How does a binder grip a mostly helical surface where oily side chains lie among charged ones? Covering nonpolar groups releases ordered water, but covering a charge costs energy unless a partner replaces the water it loses. That is the problem posed by this site on a HEPN AbiU2-like domain-containing protein from Gammaproteobacteria, and our binder is a nanobody. The structures and binding effects that follow may be plausible, but all are computed and none is measured.

The target, possibly one domain of the protein: MEKKNKLSVDEIVESMLSSVCETSNSERVWRVLIDPVMHLEFKTQFNMYSSFMLTTSRSTFATLLMGLSRISDDQNNSMSIPKLLELAESDSNSVEIEELRHKYSDLNKTWQSLKHIRHNVYAHISANTTEFSAFERAGVTPNDLTEAANVTKEIVLSVYDLLGYDSAPYKNLHVDAKLDLQKLFRNLKAGRDVRLSGA

The starting nanobody: QVQLQESGGGLVQPGGSLRLSCAASGSTSSIALIGWYRQAPGKQRELVAAIESDGTTRYADSVKGRFTISRDNAKNTVYLQMNSLKPEDTAVYYCTADSAWQPFDYWGQGTQVTVSS

Folding the sequences together gives this model.
Amino acid sequence: MEKKNKLSVDEIVESMLSSVCETSNSERVWRVLIDPVMHLEFKTQFNMYSSFMLTTSRSTFATLLMGLSRISDDQNNSMSIPKLLELAESDSNSVEIEELRHKYSDLNKTWQSLKHIRHNVYAHISANTTEFSAFERAGVTPNDLTEAANVTKEIVLSVYDLLGYDSAPYKNLHVDAKLDLQKLFRNLKAGRDVRLSGA
Amino acid sequence: QVQLQESGGGLVQPGGSLRLSCAASGSTSSIALIGWYRQAPGKQRELVAAIESDGTTRYADSVKGRFTISRDNAKNTVYLQMNSLKPEDTAVYYCTADSAWQPFDYWGQGTQVTVSS
Repeated sequence: MEKKNKLSVDEIVESMLSSVCETSNSERVWRVLIDPVMHLEFKTQFNMYSSFMLTTSRSTFATLLMGLSRISDDQNNSMSIPKLLELAESDSNSVEIEELRHKYSDLNKTWQSLKHIRHNVYAHISANTTEFSAFERAGVTPNDLTEAANVTKEIVLSVYDLLGYDSAPYKNLHVDAKLDLQKLFRNLKAGRDVRLSGA
Repeated sequence: QVQLQESGGGLVQPGGSLRLSCAASGSTSSIALIGWYRQAPGKQRELVAAIESDGTTRYADSVKGRFTISRDNAKNTVYLQMNSLKPEDTAVYYCTADSAWQPFDYWGQGTQVTVSS
């Protein structure tokens, strides 16, 4: 039997599910770190710990871009969403698979901009780099990247369900980054207020 | 990559008015929010007013009704109209701009506002 030398569609979808979950969680952390309302409310905490905040923002953004690039790679030897949909399609699910193809193609602007951004640029997208200018020139916003992460996770979960698996554990697996960061900053503010009061 | 230049500070009597300007230049399309912070001697910088890219304005409670933030998109300039000035408004006023893509902000050099008899 040679089947362990080729990945089944079941093995591919499970691997991609892990990847889209990681991408989604990195996106959630990245979005709260760049949120102007969070910056306004917690300006002191952002500035006081700016190296940590910037490094974390850069790392989560890089993970997001690498994850989105991997699943949108149109090379035949990759674990991409177009390839997953091709491998998962059957006579019994053809309508559902075509709906997922439509959701994927609705993001074509984002996929095209990712193709134009070199892989080695992702590794060096730290503060004030020209990489943000490339997204801006393509008309791609942070919200477009959020939508891509959310939609691609939805697509992979839908394929998981269509193959007869239970996606519910993965739907409930997410980071509440905004609430967690608000709690952290409130604790840091309270600790600073105690120190400045002489206690 | 973004430069902020404040102007309009000075000495004014209590009850007087000043208008601060913040001219932004460089890669201004990456900005999500422009605001004014102030720092009085011995105190921390505090928010005064901010304007988001969608036009939403925000004010500190201590300046509501007295200060107005606005912008002229054609000039890439944000204004802070300060009316009914009080001695406690004495501070260095900083223009700041927040990035749309990372938790990085830009600061002007500051302009002194002194409210004194």

Numbering runs sequentially along each chain, without an antibody scheme. Every mutation is in the nanobody, and each mutant is compared with the reference, the best design so far.

Q: Asp105, in CDR3, forms a salt bridge with the target's Lys43. What does the extra methylene of D105E do?

A: It is predicted to be neutral, so the reference stays. Glu105 finds no steady partner, and the nanobody shifts, also losing the bridge from its Asp98 to Lys43. New packing against the target's Ile34, Pro36 and Pro142 may compensate.

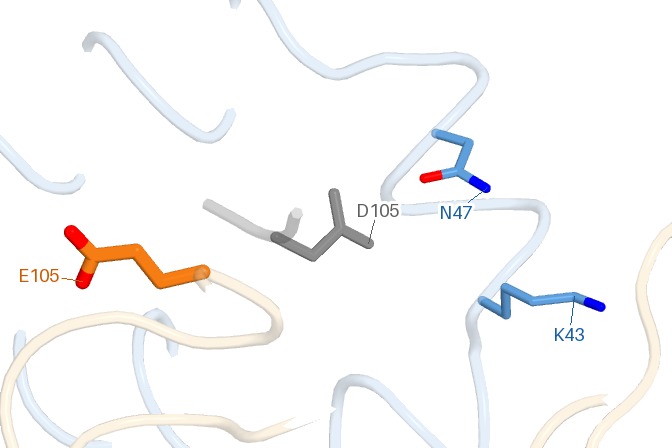
D105E near target Lys43 and Asn47, with the old side chain gray, the new one orange and target residues blue. In every panel, a dashed line is a polar contact in that particular model; the text follows the consensus of the predictions, so the two can differ.

Q: Gln102, also in CDR3, lies against the target's Leu54 and Phe132. How does Q102E fare?

A: This mutant is a better predicted binder and becomes the reference. Glu102 keeps both contacts and adds a salt bridge with the target's Arg58. Glutamate has nearly the shape of glutamine, so the charge probably supplies the gain.

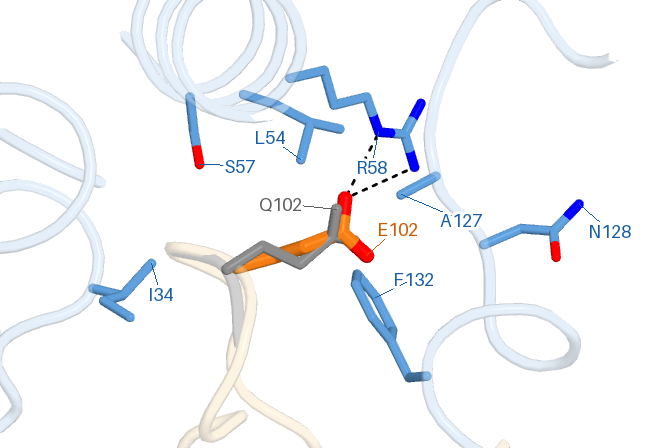
Q102E among target Leu54, Arg58 and Phe132.

Q: Ala100 in CDR3 only grazes the target's Ile34 and Pro142. What follows from A100Q?

A: The mutation is predicted to be tolerated, with no clear gain, and is not kept. Gln100 rests against Pro142 but makes no hydrogen bond to the target, which may be why it adds little.

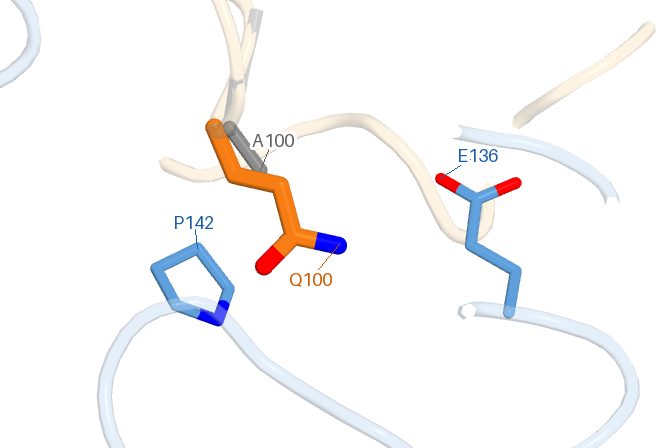
A100Q beside target Glu136 and Pro142.

Q: Glu102 touches the target's Leu54 and Phe132 and pairs with its Arg58. What about an aromatic ring here, E102F?

A: Predicted binding is greatly diminished. The nanobody can no longer be placed with confidence, so there are no new contacts to interpret. Phenylalanine cannot form the salt bridge and may also be too bulky.

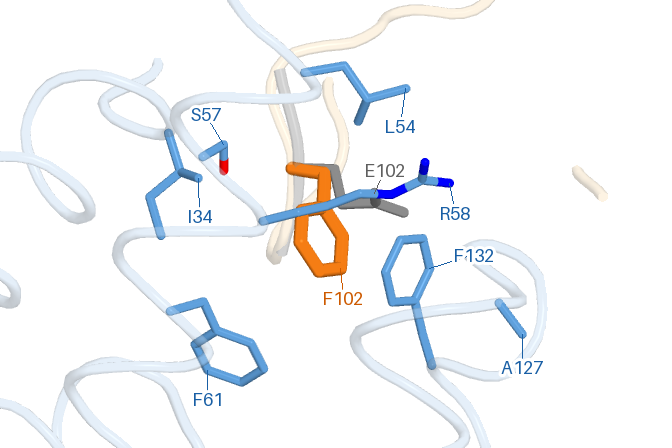
E102F with target Leu54, Arg58, Phe61 and Phe132.

Q: In CDR2, Glu52 just brushes the target's Val37. What happens with E52L?

A: It is predicted to boost binding greatly and is carried forward. Leu52 itself only skims the target's Pro36 and Val37. Elsewhere, the nanobody's Pro103 gains contact with target Leu33, and its Asp105 hydrogen-bonds to target Asn47. Such modest additions hardly explain so large an effect; removing an unpaired charge from beside a nonpolar patch may be the main benefit.

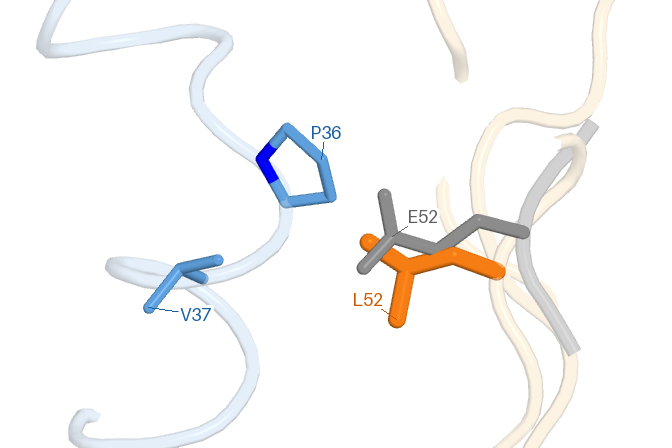
E52L next to target Pro36 and Val37.

Q: Nearby in CDR2, Ala50 sits against the target's Leu40. How does A50Y compare?

A: It is a far poorer predicted binder. Tyr50 still touches Leu40, but the nanobody's own Arg58 no longer does. Its Asp98 trades the bridge to target Lys43 for a hydrogen bond to target His39, and its framework Gln44 loses a hydrogen bond to target Arg192. The ring probably pushes a snug interface out of register.

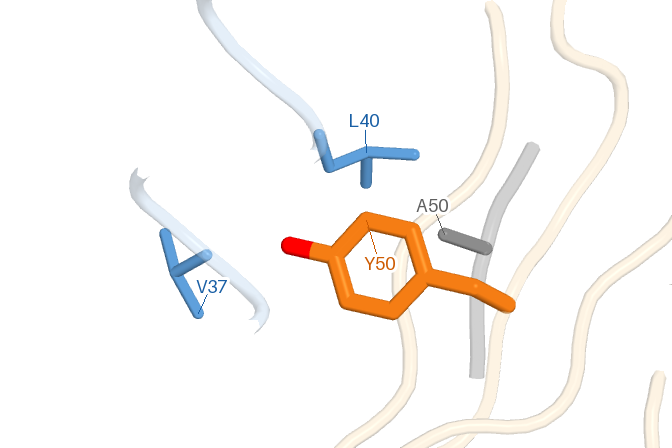
A50Y near target Val37 and Leu40.

Q: Asp98 in CDR3 makes a salt bridge with the target's Lys43. What if D98G removes the side chain?

A: Binding is predicted to diminish. Gly98 has no lasting contact with the target, and the two contacts that Pro103 and Asp105 gained with E52L disappear. Glycine offers nothing in place of the bridge and may loosen the loop.

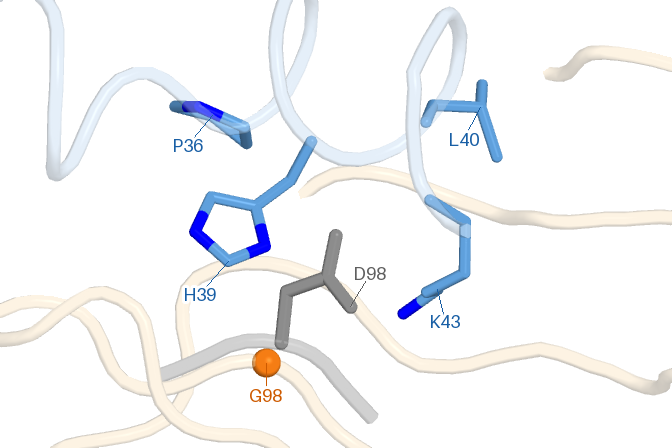
D98G with target Pro36, His39, Leu40 and Lys43.

Q: Return to Ala50 and its contact with the target's Leu40. What does the branched, aliphatic A50I do?

A: It is predicted to be severely damaging. Ile50 touches Leu40, but the nanobody's Leu33 loses hold of that residue, and Gln44 and Asp105 lose their hydrogen bonds to the target. New contacts with target His39 evidently do not compensate. Since tyrosine and isoleucine differ so much in shape, size is the likely common problem.

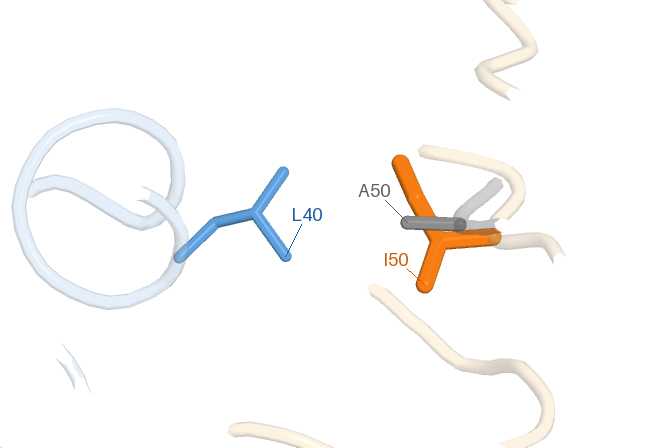
A50I beside target Leu40.

Q: Asp105 now engages two target residues, Lys43 by a salt bridge and Asn47 by a hydrogen bond. What is the effect of D105V?

A: The prediction is deleterious. Val105 makes only glancing contact with the target's His39 and Lys43, and its hydrocarbon side chain can replace neither polar interaction.

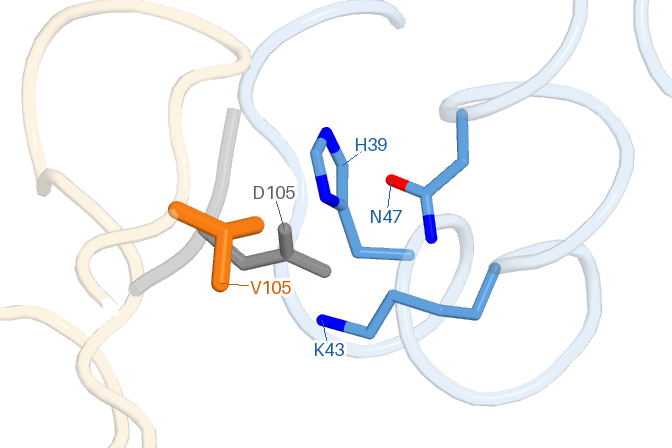
D105V near target His39, Lys43 and Asn47.

Q: And if that same aspartate, partner to the target's Lys43 and Asn47, undergoes D105Y?

A: This mutant is also a poorer predicted binder. Tyr105 lies against both residues and hydrogen-bonds to Asn47, but the salt bridge is gone, as is the bond from Gln44 to target Arg192. Acidity seems to suit this position, although the neutral result for glutamate, which lost the bridge in an earlier background, cautions against crediting the bridge alone.

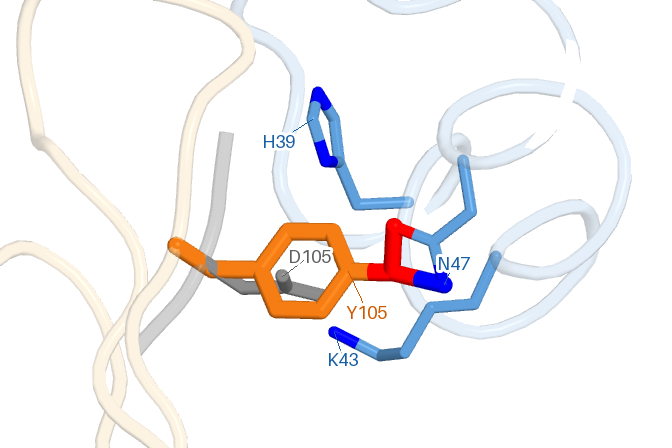
D105Y near target His39, Lys43 and Asn47.

Q: Ala100 still makes only faint contact with the target's Ile34 and Pro142. How does A100W turn out?

A: It is predicted to diminish binding sharply. Trp100 meets Pro142, as glutamine did, but Gln44, Pro103 and Asp105 each lose a target contact. A position that accepts a flexible side chain may be unable to fit a large, rigid one without moving the loop.

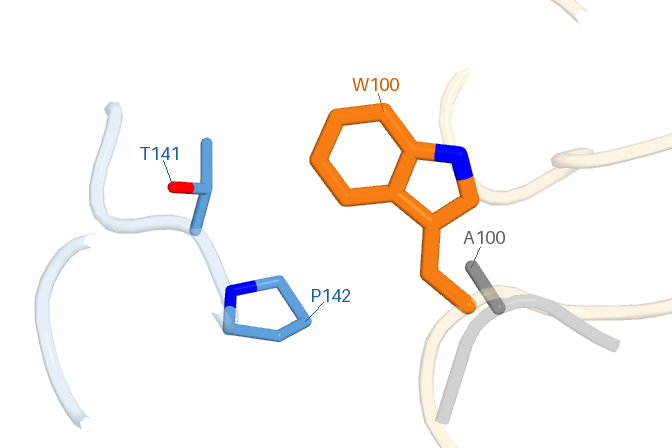
A100W beside target Thr141 and Pro142.

Q: Trp101 in CDR3 nestles among the target's Trp30, Phe61, Phe132, Phe135, Thr141, Pro142 and Leu145, and hydrogen-bonds to its Glu136. What does exchanging aromatics with W101Y do?

A: The exchange is predicted to be highly deleterious, and no reliable binding geometry emerges. Tyrosine's smaller ring probably underfills the pocket, and its hydrogen-bond donor sits in a different place from the indole NH.

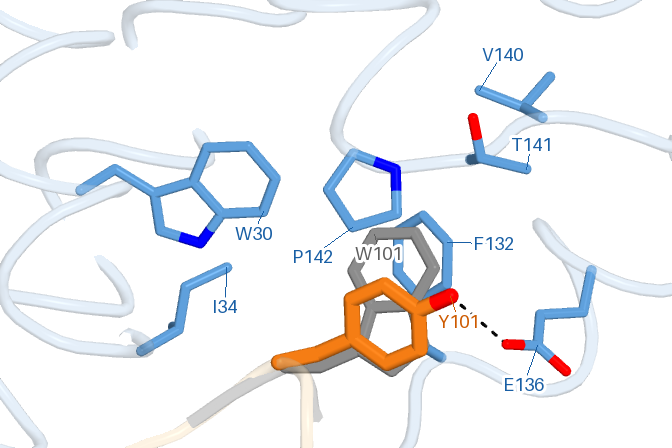
W101Y among target Trp30, Phe132, Glu136 and Pro142.

Q: Glu102 has nonpolar neighbours in the target's Leu54 and Phe132, and a charged partner in its Arg58. What comes of E102L?

A: Leucine gives a poorer predicted binder. It touches all three residues but forms no salt bridge, and Gln44, Pro103 and Asp105 again lose contacts. Glutamate has now outdone glutamine, phenylalanine and leucine, which points to the charge pair as its advantage.

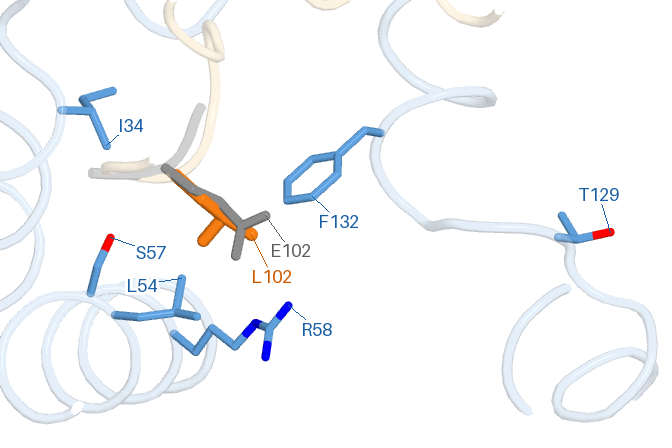
E102L among target Leu54, Arg58 and Phe132.

Q: Pro103 in CDR3 fits against the target's Leu33, Phe46, Met53, Leu54 and Ser57. What should we expect of P103E?

A: It is predicted to be very damaging, leaving the nanobody's placement uncertain. The mutation puts a charge into a largely oily hollow and removes proline's restraint on the backbone; either could be responsible.

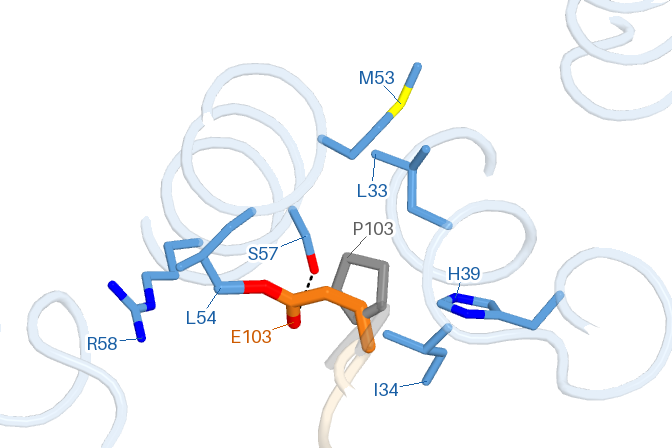
P103E with target Leu33, Met53, Leu54 and Ser57.

Q: Back to Asp98 and its salt bridge with the target's Lys43. How does D98L compare?

A: It is predicted to be advantageous and becomes the reference. Leu98 settles against the target's Pro36 and His39. The bridge is lost, along with the hydrogen bond from Asp105 to target Asn47, but Asp105 still pairs with Lys43. Unlike glycine, leucine offers nonpolar packing in exchange, which is apparently worth more than a second acid at that lysine.

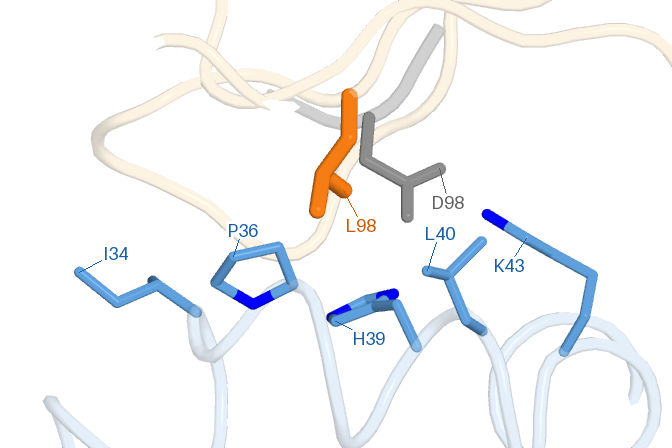
D98L with target Pro36, His39 and Lys43.

Q: Ser99 in CDR3 has no consistent contact with the target. Does S99N matter?

A: Its predicted effect is neutral, and the reference is unchanged. Asn99 likewise finds no partner, so this swap of small polar residues probably goes unfelt at the interface.

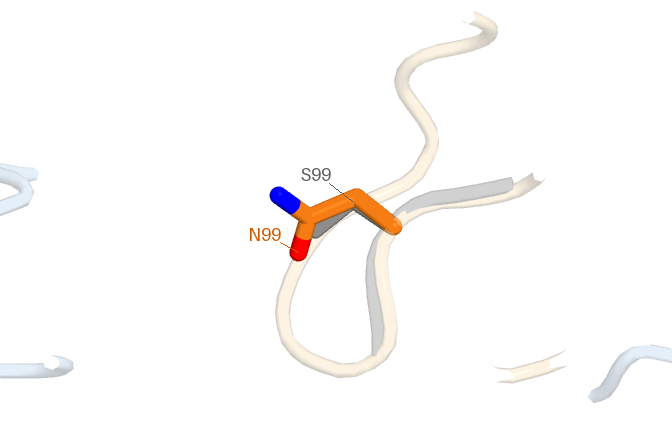
S99N, with no target residue close enough to be drawn.

Q: Leu98 rests on the target's Pro36 and His39. What does L98Y bring?

A: It is predicted to diminish binding. Tyr98 keeps both contacts, reaches target Ile34 and hydrogen-bonds to the backbone of target Leu33. However, the nanobody's Leu52 loses target Pro36, its Pro103 loses target Leu33, and its Gln44 loses target Arg192. The ring seems to gain contacts at its neighbours' expense.

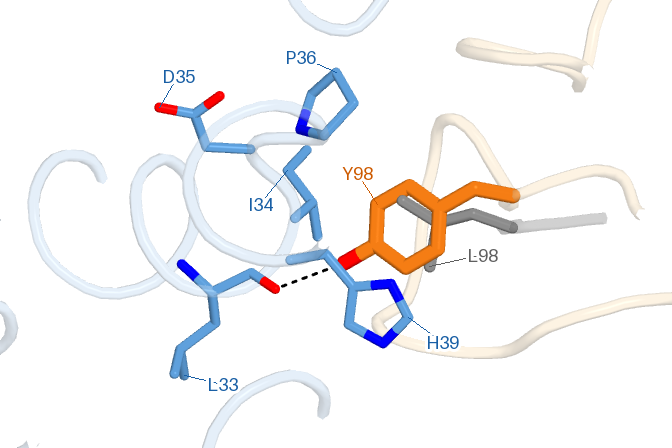
L98Y with target Leu33, Ile34, Pro36 and His39.

The best design overall is E52L+D98L+Q102E, a far better predicted binder than the start, with a confidently modelled interface.

Its sequence: QVQLQESGGGLVQPGGSLRLSCAASGSTSSIALIGWYRQAPGKQRELVAAILSDGTTRYADSVKGRFTISRDNAKNTVYLQMNSLKPEDTAVYYCTALSAWEPFDYWGQGTQVTVSS

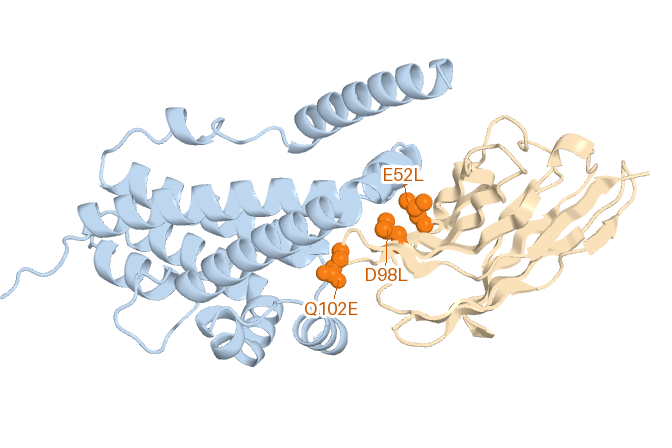
The final complex, with the target pale blue, the nanobody pale orange and the side chains that differ from the start as orange spheres.

What does this target want from a binder? The predictions favor a CDR3 anchored by Trp101 in the aromatic pocket around target Trp30 and Phe132, and by Pro103 in the hollow around target Phe46 and Leu54. They favor acids at binder positions 102 and 105, facing the target's Arg58 and Lys43, and leucine in place of acids at binder positions 52 and 98, near the target's Pro36.

They also favor keeping the binder's Ala50 small against target Leu40, and avoiding large rings at binder positions 98, 100 and 102, glycine at 98, tyrosine at 101 and glutamate at 103. Throughout, a side chain's added contacts appear to help only when the rest of the interface stays well seated.